# Substitutions in a minibinder against a bacterial DUF4240 protein

The starting design was a 77-residue minibinder that the model could not place with confidence on its target, a bacterial DUF4240 domain-containing protein. The structures and binding effects described here, however reasonable, were computed and not measured.

Target sequence: MNEHDFWGIIDLLDWEAKTDDAIVRPAVEKLAQLDARSIYSFADLLSEKLYRLDQKEYALHIGEDAWQPDAYFSVDNFLYARACVIANGKDYYEKVLDKPEAMPKDLTFESLLYVPSEAFELKTGKPYDYIPAYPIETYSNKQGWRD

Starting design: GYEDWSLKQAKARIDEFLDAIEAGEPFDPEEAAEVLRVALRKMRAQGVPEARLASSPFRALLAYLKEHRPELVADLQ

Backbone model:
């Protein structure tokens, strides 16, 4: 799966739906129709994009819960904020990469993170155990958190 | 007023309205409409594409008010 195919899957998100599960359903169903390698490739590309956003300069701009020195910072909330950037599509993702202050304020989209596992489990009926190419936990991108 | 609220505060209040709706409990629909209005204004001010916002509670409450109290949200998209 190349970058064009990745964003084509993201563009299937149904923003007219009333629940986050329903928003991601078209992407989950499309991926489940592809081979397992395509699901793993989607997960790898998603992990890479999350890893690129795993930097202090983006964490400073997520709104009320923005990173501050010597204060509590929710690592999961920042992961979900990064997922929100990607869920909003290629043009928005590229805008935020170029201008960290354009990070969405107080907005998250956790359900994007489960799209690969939901697709795999829908396709195979088996638990998803794939480890993507990049670690997605906050602070994994060490260079982005250097003083 | 609600103008000073963050989106986080607005989302928390919207979740309370949705909980009340699901439980069949009373709530103030005029307050719900105003909280929605403030939230949409703050999202627009960020330049985030509204059609691609990950804000399902906002959409769920708007859909409810459009169905049951359309006069309160006639100015909302």
């Amino acid at each position: 799966m190349n970058e064009h195919d990745f964003w084509g899957i993201i563009d299937l998100l149904d923003w007219e739906a009333k629940t986050d599960d329903a928003i991601v359903r078209p992407a989950v169903e499309k991926l489940a129709q592809l081979d397992a390698r395509s699901i793993y490739s989607f997960a790898d590309l998603l992990s890479e994009k999350l890893y690129r956003l795993d930097q202090k300069e983006y964490a400073l701009h997520i709104g009320e819960d923005a990173w501050q020195p010597d204060a509590y910072f929710s690592v999961d909330n920042f992961l979900y904020a990064r997922a929100c950037v990607i869920a909003n599509g290629k043009d928005y993702y590229e805008k935020v990469l170029d201008k960290p202050e354009a990070m969405p304020k107080d907005l998250t989209f956790e359900s994007l993170l489960y799209v690969p596992s939901e697709a795999f489990e829908l396709k195979t009926g088996k638990p998803y155990d794939y480890i993507p190419a990049y670690p997605i936990e906050t602070y994994s991108n060490k260079q982005g958190w250097r003083d | 007023g609600y103008e000073d609220w963050s989106l986080k505060q607005a989302k928390a209040r919207i979740d309370e309205f949705l909980d009340a709706i699901e439980a069949g409990e009373p709530f103030d629909p005029e307050e719900a409409a105003e909280v929605l209005r403030v939230a949409l204004r703050k999202m627009r001010a960020q330049g985030v594409p509204e059609a691609r916002l990950a804000s399902s509670p906002f959409r769920a409450l708007l859909a409810y008010l459009k169905e049951h109290r359309p006069e309160l949200v006639a100015d909302l998209q």

Each variant was made from, and compared with, the best design so far, called the reference.

## E50H

The loop substitution E50H gave a predicted gain and was carried forward. His50 lay against the target's Trp15 and Asn88, with a backbone hydrogen bond to the latter. A ring may suit the neighbouring tryptophan better than a carboxylate does, although the uncertain starting pose allowed no comparison of contacts.

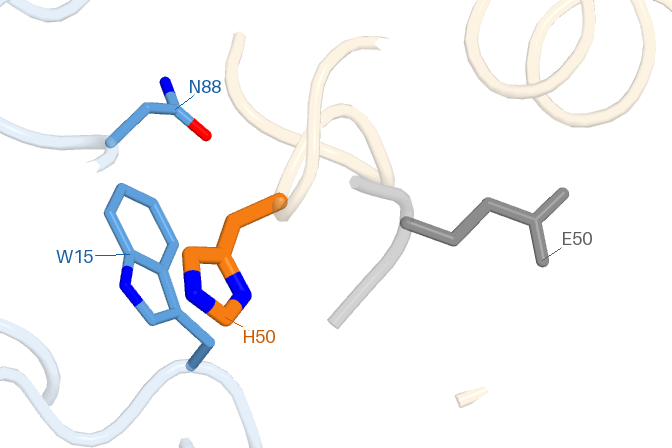
E50H beside target Trp15 and Asn88, with the old side chain in gray, the new one in orange and target residues in blue. Throughout, dashed lines are the polar contacts of just the one model drawn; the text goes by what most predictions agree on, which may be fewer bonds.

## L53A and A54V

Together, L53A and A54V were predicted to boost binding greatly, and both entered the reference. In this binder loop, Leu53 had made no lasting contact and Ala54 had only grazed the target. Ala53 now rested on the target's Trp15, and Val54 on Trp15, Cys84, Leu107 and Phe109. Binder Lys8 and His50 gained hydrogen bonds to target Asp106 and Trp15, respectively, while binder Met43 left target Leu107. Valine probably filled a hydrophobic patch, but neither substitution was tested alone.

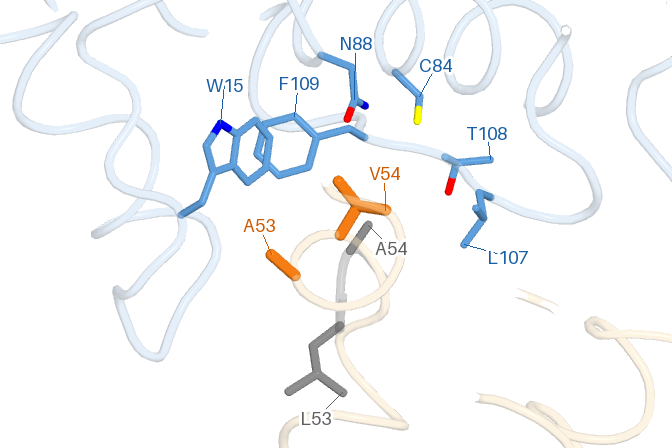
L53A and A54V with target Trp15, Cys84, Leu107 and Phe109.

## R59H

Computed binding went down sharply with R59H, which was discarded. Arg59, in the binder's third helix, had formed a salt bridge with target Asp20 and a hydrogen bond to the backbone of target Lys18. Histidine merely brushed the target's Ala17 and Lys18, and contacts were also lost at binder Leu7, Lys8 and His50. It probably lacked the necessary reach and charge.

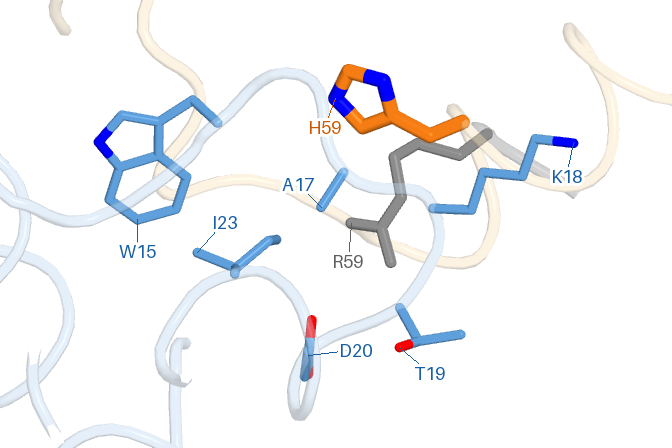
R59H with target Ala17, Lys18 and Asp20.

## S6P

S6P left predicted binding about the same, so the reference stood. The binder's loop residue Ser6 had hydrogen-bonded to target Glu64, whereas proline packed against it, apparently an even exchange.

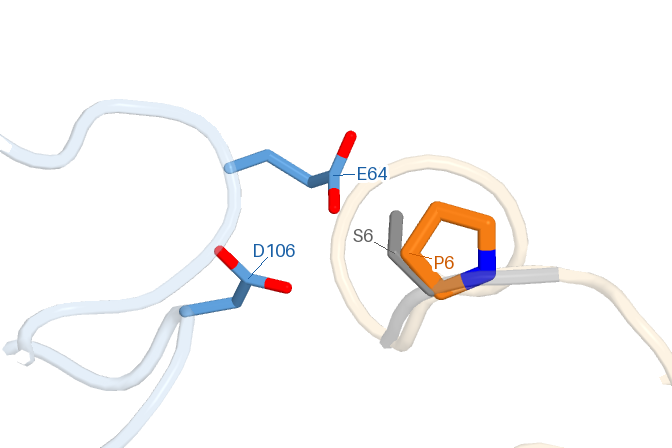
S6P near target Glu64 and Asp106.

## G47E

G47E made the design more likely to bind, by the model, and was kept. The loop glycine had scarcely reached the target's Tyr92 and Lys95, while glutamate formed salt bridges with target Lys95 and Lys99. The gain plausibly came from matching this basic patch with a negative charge.

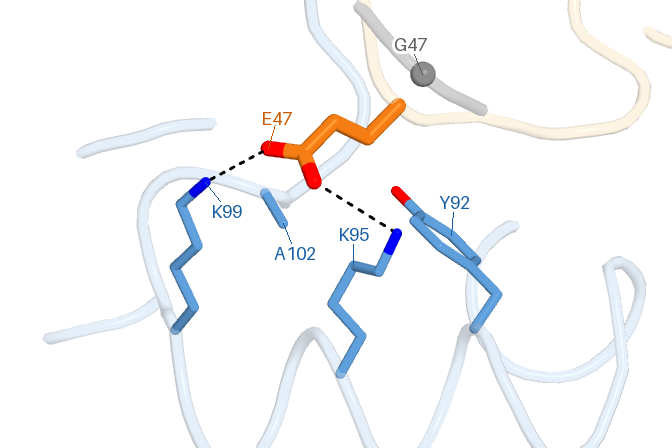
G47E with target Tyr92, Lys95 and Lys99.

## K8V

K8V brought a large predicted loss and was dropped. Lys8, in the binder's first helix, had lain along the target's Glu64, Asp65 and Asp106, with a salt bridge to Asp65 and a backbone hydrogen bond to Asp106. Valine kept only the packing against Glu64 and Asp106, and presumably left this acidic cluster without a countercharge. A new hydrogen bond from binder Ser56 to target Asp20 did not compensate.

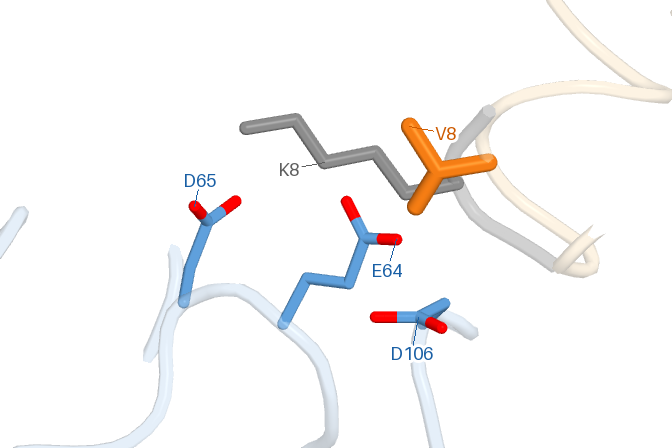
K8V among target Glu64, Asp65 and Asp106.

## S55D

S55D was expected to hurt binding and was not retained. Both side chains at this loop position only skimmed target Leu107, so the local contacts explained little. The effect may have been indirect, since binder Val48 lost its packing with target Leu107 and binder Arg59 its hydrogen bond to target Lys18.

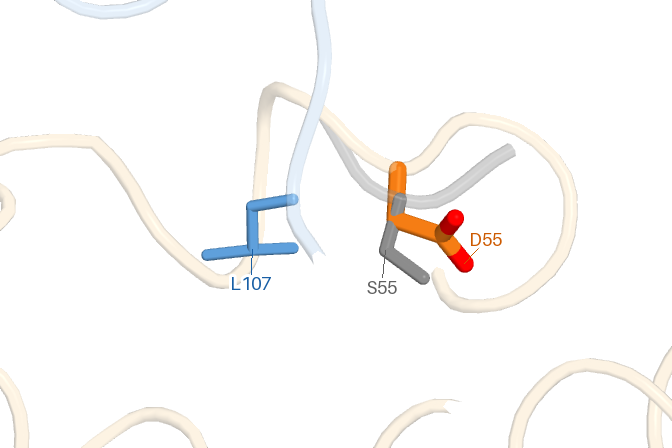
S55D beside target Leu107.

## L7I and R59F

The pair L7I and R59F was predicted to diminish binding severely, and neither was kept. Binder Leu7 had touched target Asp106 and Leu107, but isoleucine reached only Asp106. Phenylalanine gave up the arginine's salt bridge and hydrogen bond and found no stable partner. Binder Lys8 and Lys11 also lost hydrogen bonds to target Asp106. The result echoed R59H, although the share due to L7I remained unknown.

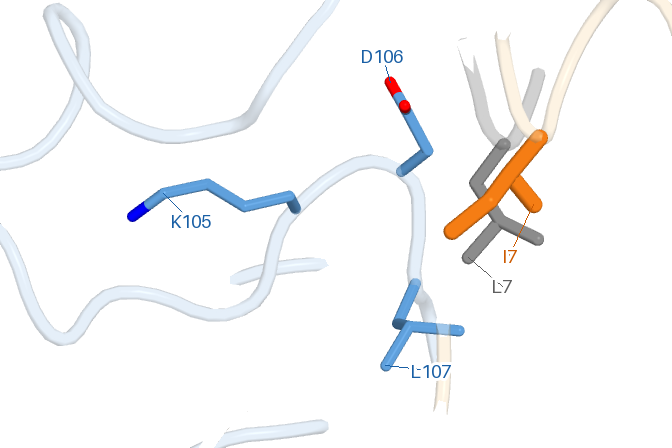
L7I with target Lys105, Asp106 and Leu107.

## K8R

With K8R, computed binding went down, and lysine stayed. Arginine formed salt bridges with target Glu64 and Asp65 but lost the packing against Asp65 and the backbone hydrogen bond to target Asp106. Taken with K8V, this suggested that the site depended on lysine's fit as well as its charge.

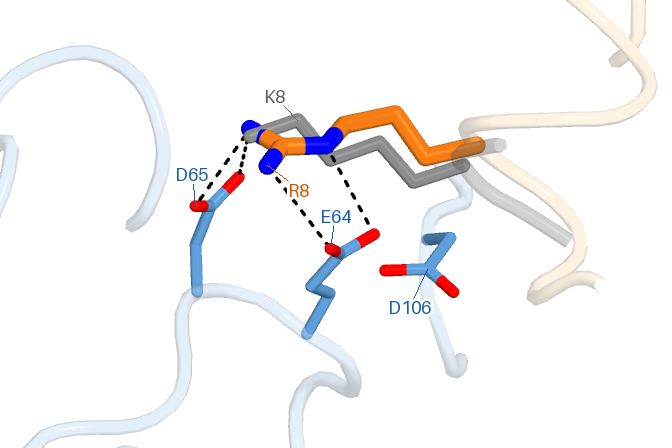
K8R among target Glu64, Asp65 and Asp106.

## S6T

S6T made no appreciable difference to predicted binding and was not adopted. Threonine preserved serine's hydrogen bond to target Glu64, as another small hydroxyl side chain might, though not its packing there.

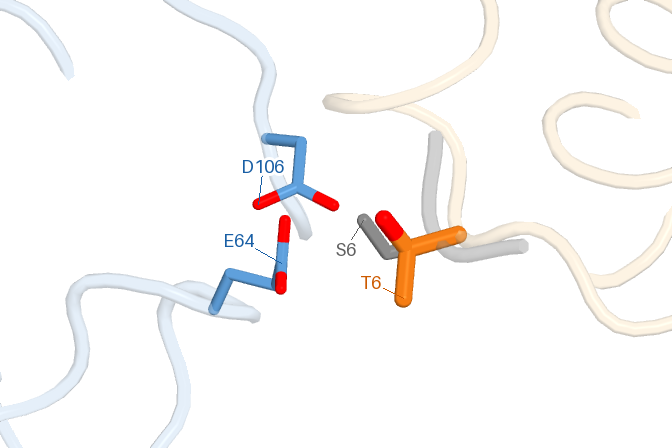
S6T near target Glu64 and Asp106.

## E47K

The E47K variant was far less likely to bind, by the model, and was set aside. The salt bridges to target Lys95 and Lys99 disappeared, leaving only glancing contact with target Tyr92 and Lys95. Like charges probably repelled each other, which supported the electrostatic reading of G47E.

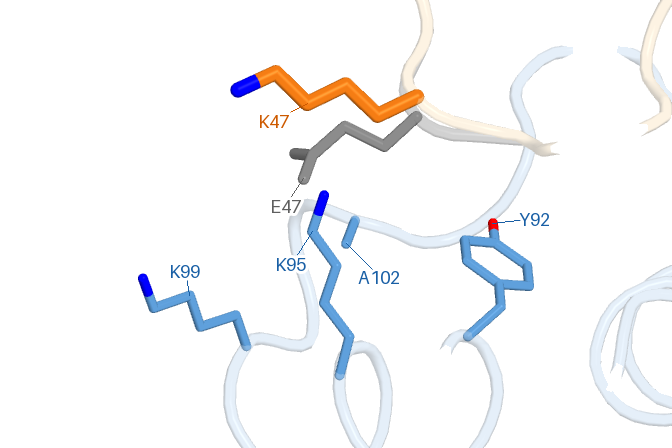
E47K with target Tyr92, Lys95 and Lys99.

## S6Y

A predicted loss followed S6Y, leaving the reference unchanged. Tyrosine lay against target Gly63 and Glu64 without serine's hydrogen bond, and binder Glu47 gained contact with target Ala102. Because proline had shed the same bond harmlessly, the ring's bulk was the likelier cause.

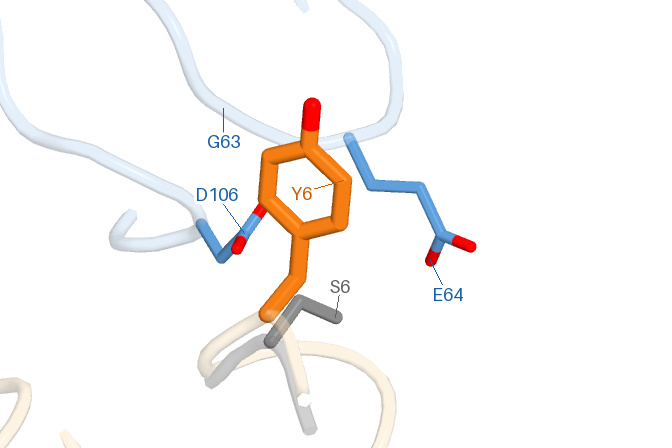
S6Y near target Gly63, Glu64 and Asp106.

## P49L

P49L was expected to hurt binding badly and was rejected. Binder Pro49 had sat against target Asn88 and Tyr92, whereas leucine held no persistent contact. Binder Lys8 and His50 lost hydrogen bonds, and binder Val54 parted from target Phe109, although binder Arg59 gained a salt bridge with target Glu16. Proline's rigidity may have held the loop in shape for its neighbours.

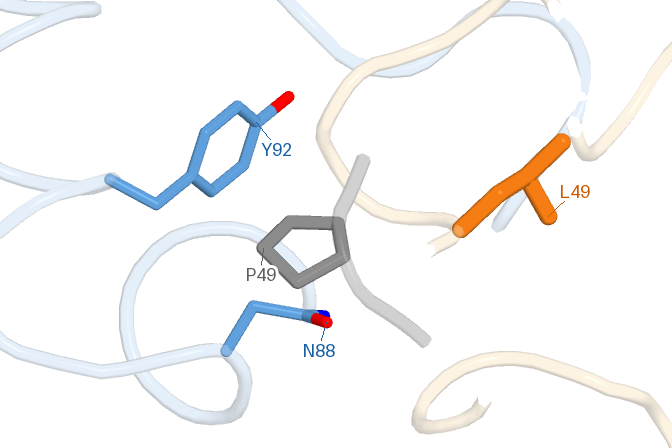
P49L with target Asn88 and Tyr92.

## L7P and K8R

Combining L7P with K8R produced a large predicted loss, and the variant was discarded. Binder Pro7 lacked leucine's contact with target Leu107. Binder Arg8 again paired with target Glu64 and Asp65, but it left target Asp106, to which binder Lys11 also lost its hydrogen bond. Since K8R alone had cost less, proline probably added damage, perhaps by distorting the first helix.

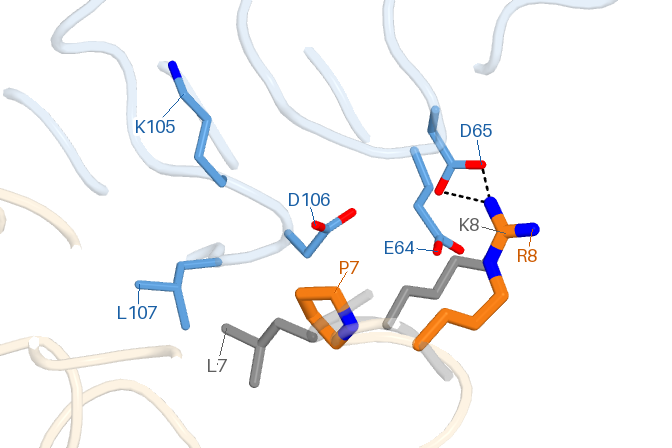
L7P and K8R with target Glu64, Asp65, Asp106 and Leu107.

## K11R and V54K

Computed binding fell steeply with K11R and V54K, so neither was carried forward. The binder could no longer be placed reliably. Previously, its Lys11 had hydrogen-bonded to the backbone of target Asp106, and its Val54 had occupied the hydrophobic patch. Burying a charge in that patch was a plausible cause, but the substitutions were not separated.

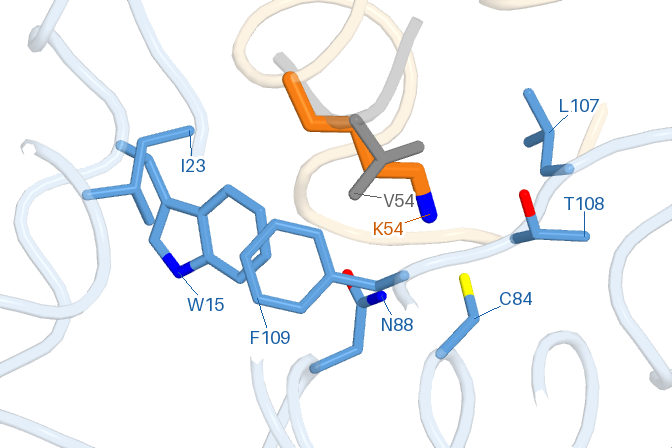
V54K with target Trp15, Cys84, Leu107 and Phe109.

## H50Y

H50Y was predicted to diminish binding, and histidine remained. Tyrosine kept the packing with target Trp15 and Asn88 and the backbone hydrogen bond to Asn88, while binder Ser56 gained a hydrogen bond to target Asp20. Histidine's hydrogen bond to Trp15 was lost, however, suggesting that it had supplied more than an aromatic surface.

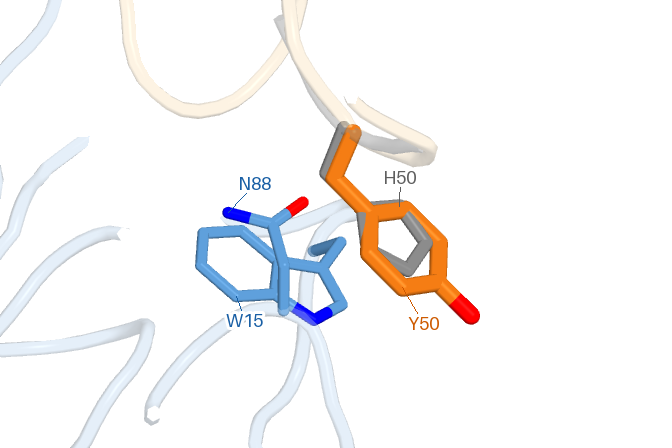
H50Y beside target Trp15 and Asn88.

## K11H

K11H, in the first helix, yielded a predicted gain and became the reference. Lysine had hydrogen-bonded to the backbone of target Asp106, whereas histidine only lightly touched target Asp106 and Leu107. The contacts did not explain the improvement.

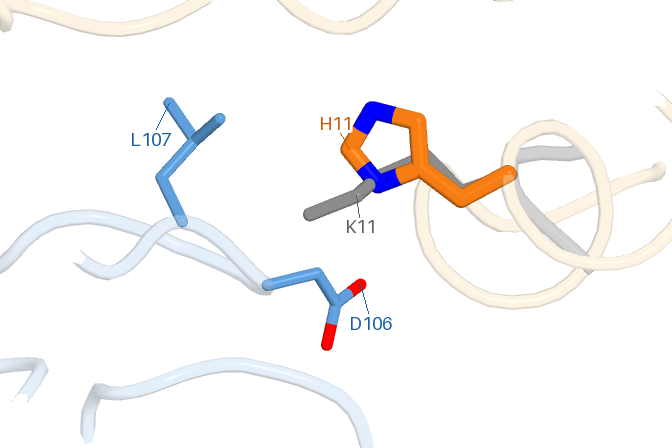
K11H near target Asp106 and Leu107.

## The design with K11H, G47E, E50H, L53A and A54V

This last reference was the best overall. It had a confidently modelled interface and was far more likely to bind than the starting design, by the model.

Final design: GYEDWSLKQAHARIDEFLDAIEAGEPFDPEEAAEVLRVALRKMRAQEVPHARAVSSPFRALLAYLKEHRPELVADLQ

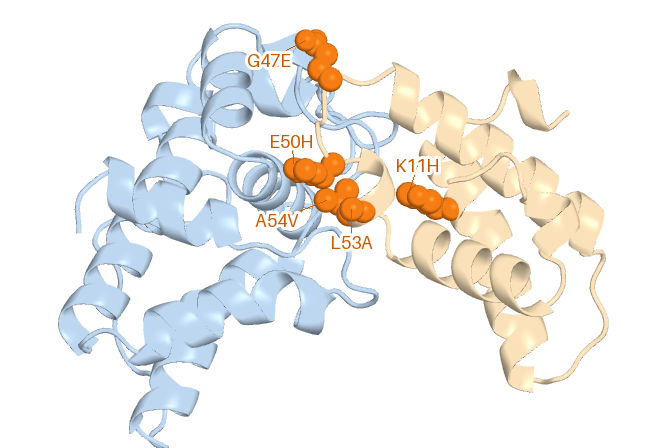
The final complex, with the target in pale blue, the binder in pale orange and side chains that differ from the start as orange spheres.

The predictions favored an interface centred on the binder loop from Gln46 to Val54. Gln46 hydrogen-bonded to the backbone of target Lys105, an acidic residue at 47 met target Lys95 and Lys99, and binder Val48 and Pro49 packed around target Tyr92. Histidine at 50 offered both packing and a hydrogen bond to target Trp15. Compact nonpolar residues at 53 and 54, favored as a pair, covered the patch formed by target Trp15, Cys84, Leu107 and Phe109.

Outside this loop, the model preferred leucine at binder position 7 against target Asp106 and Leu107, lysine at 8 in the acidic cluster, and arginine at 59 opposite target Asp20. Histidine was favored at 11 for unclear reasons, and position 6 tolerated small residues. The predictions argued against positive charge at 47 and probably 54, aspartate at 55, tyrosine at 6 or 50, and probably proline at 7, as well as every tested replacement of binder Lys8, Pro49 or Arg59.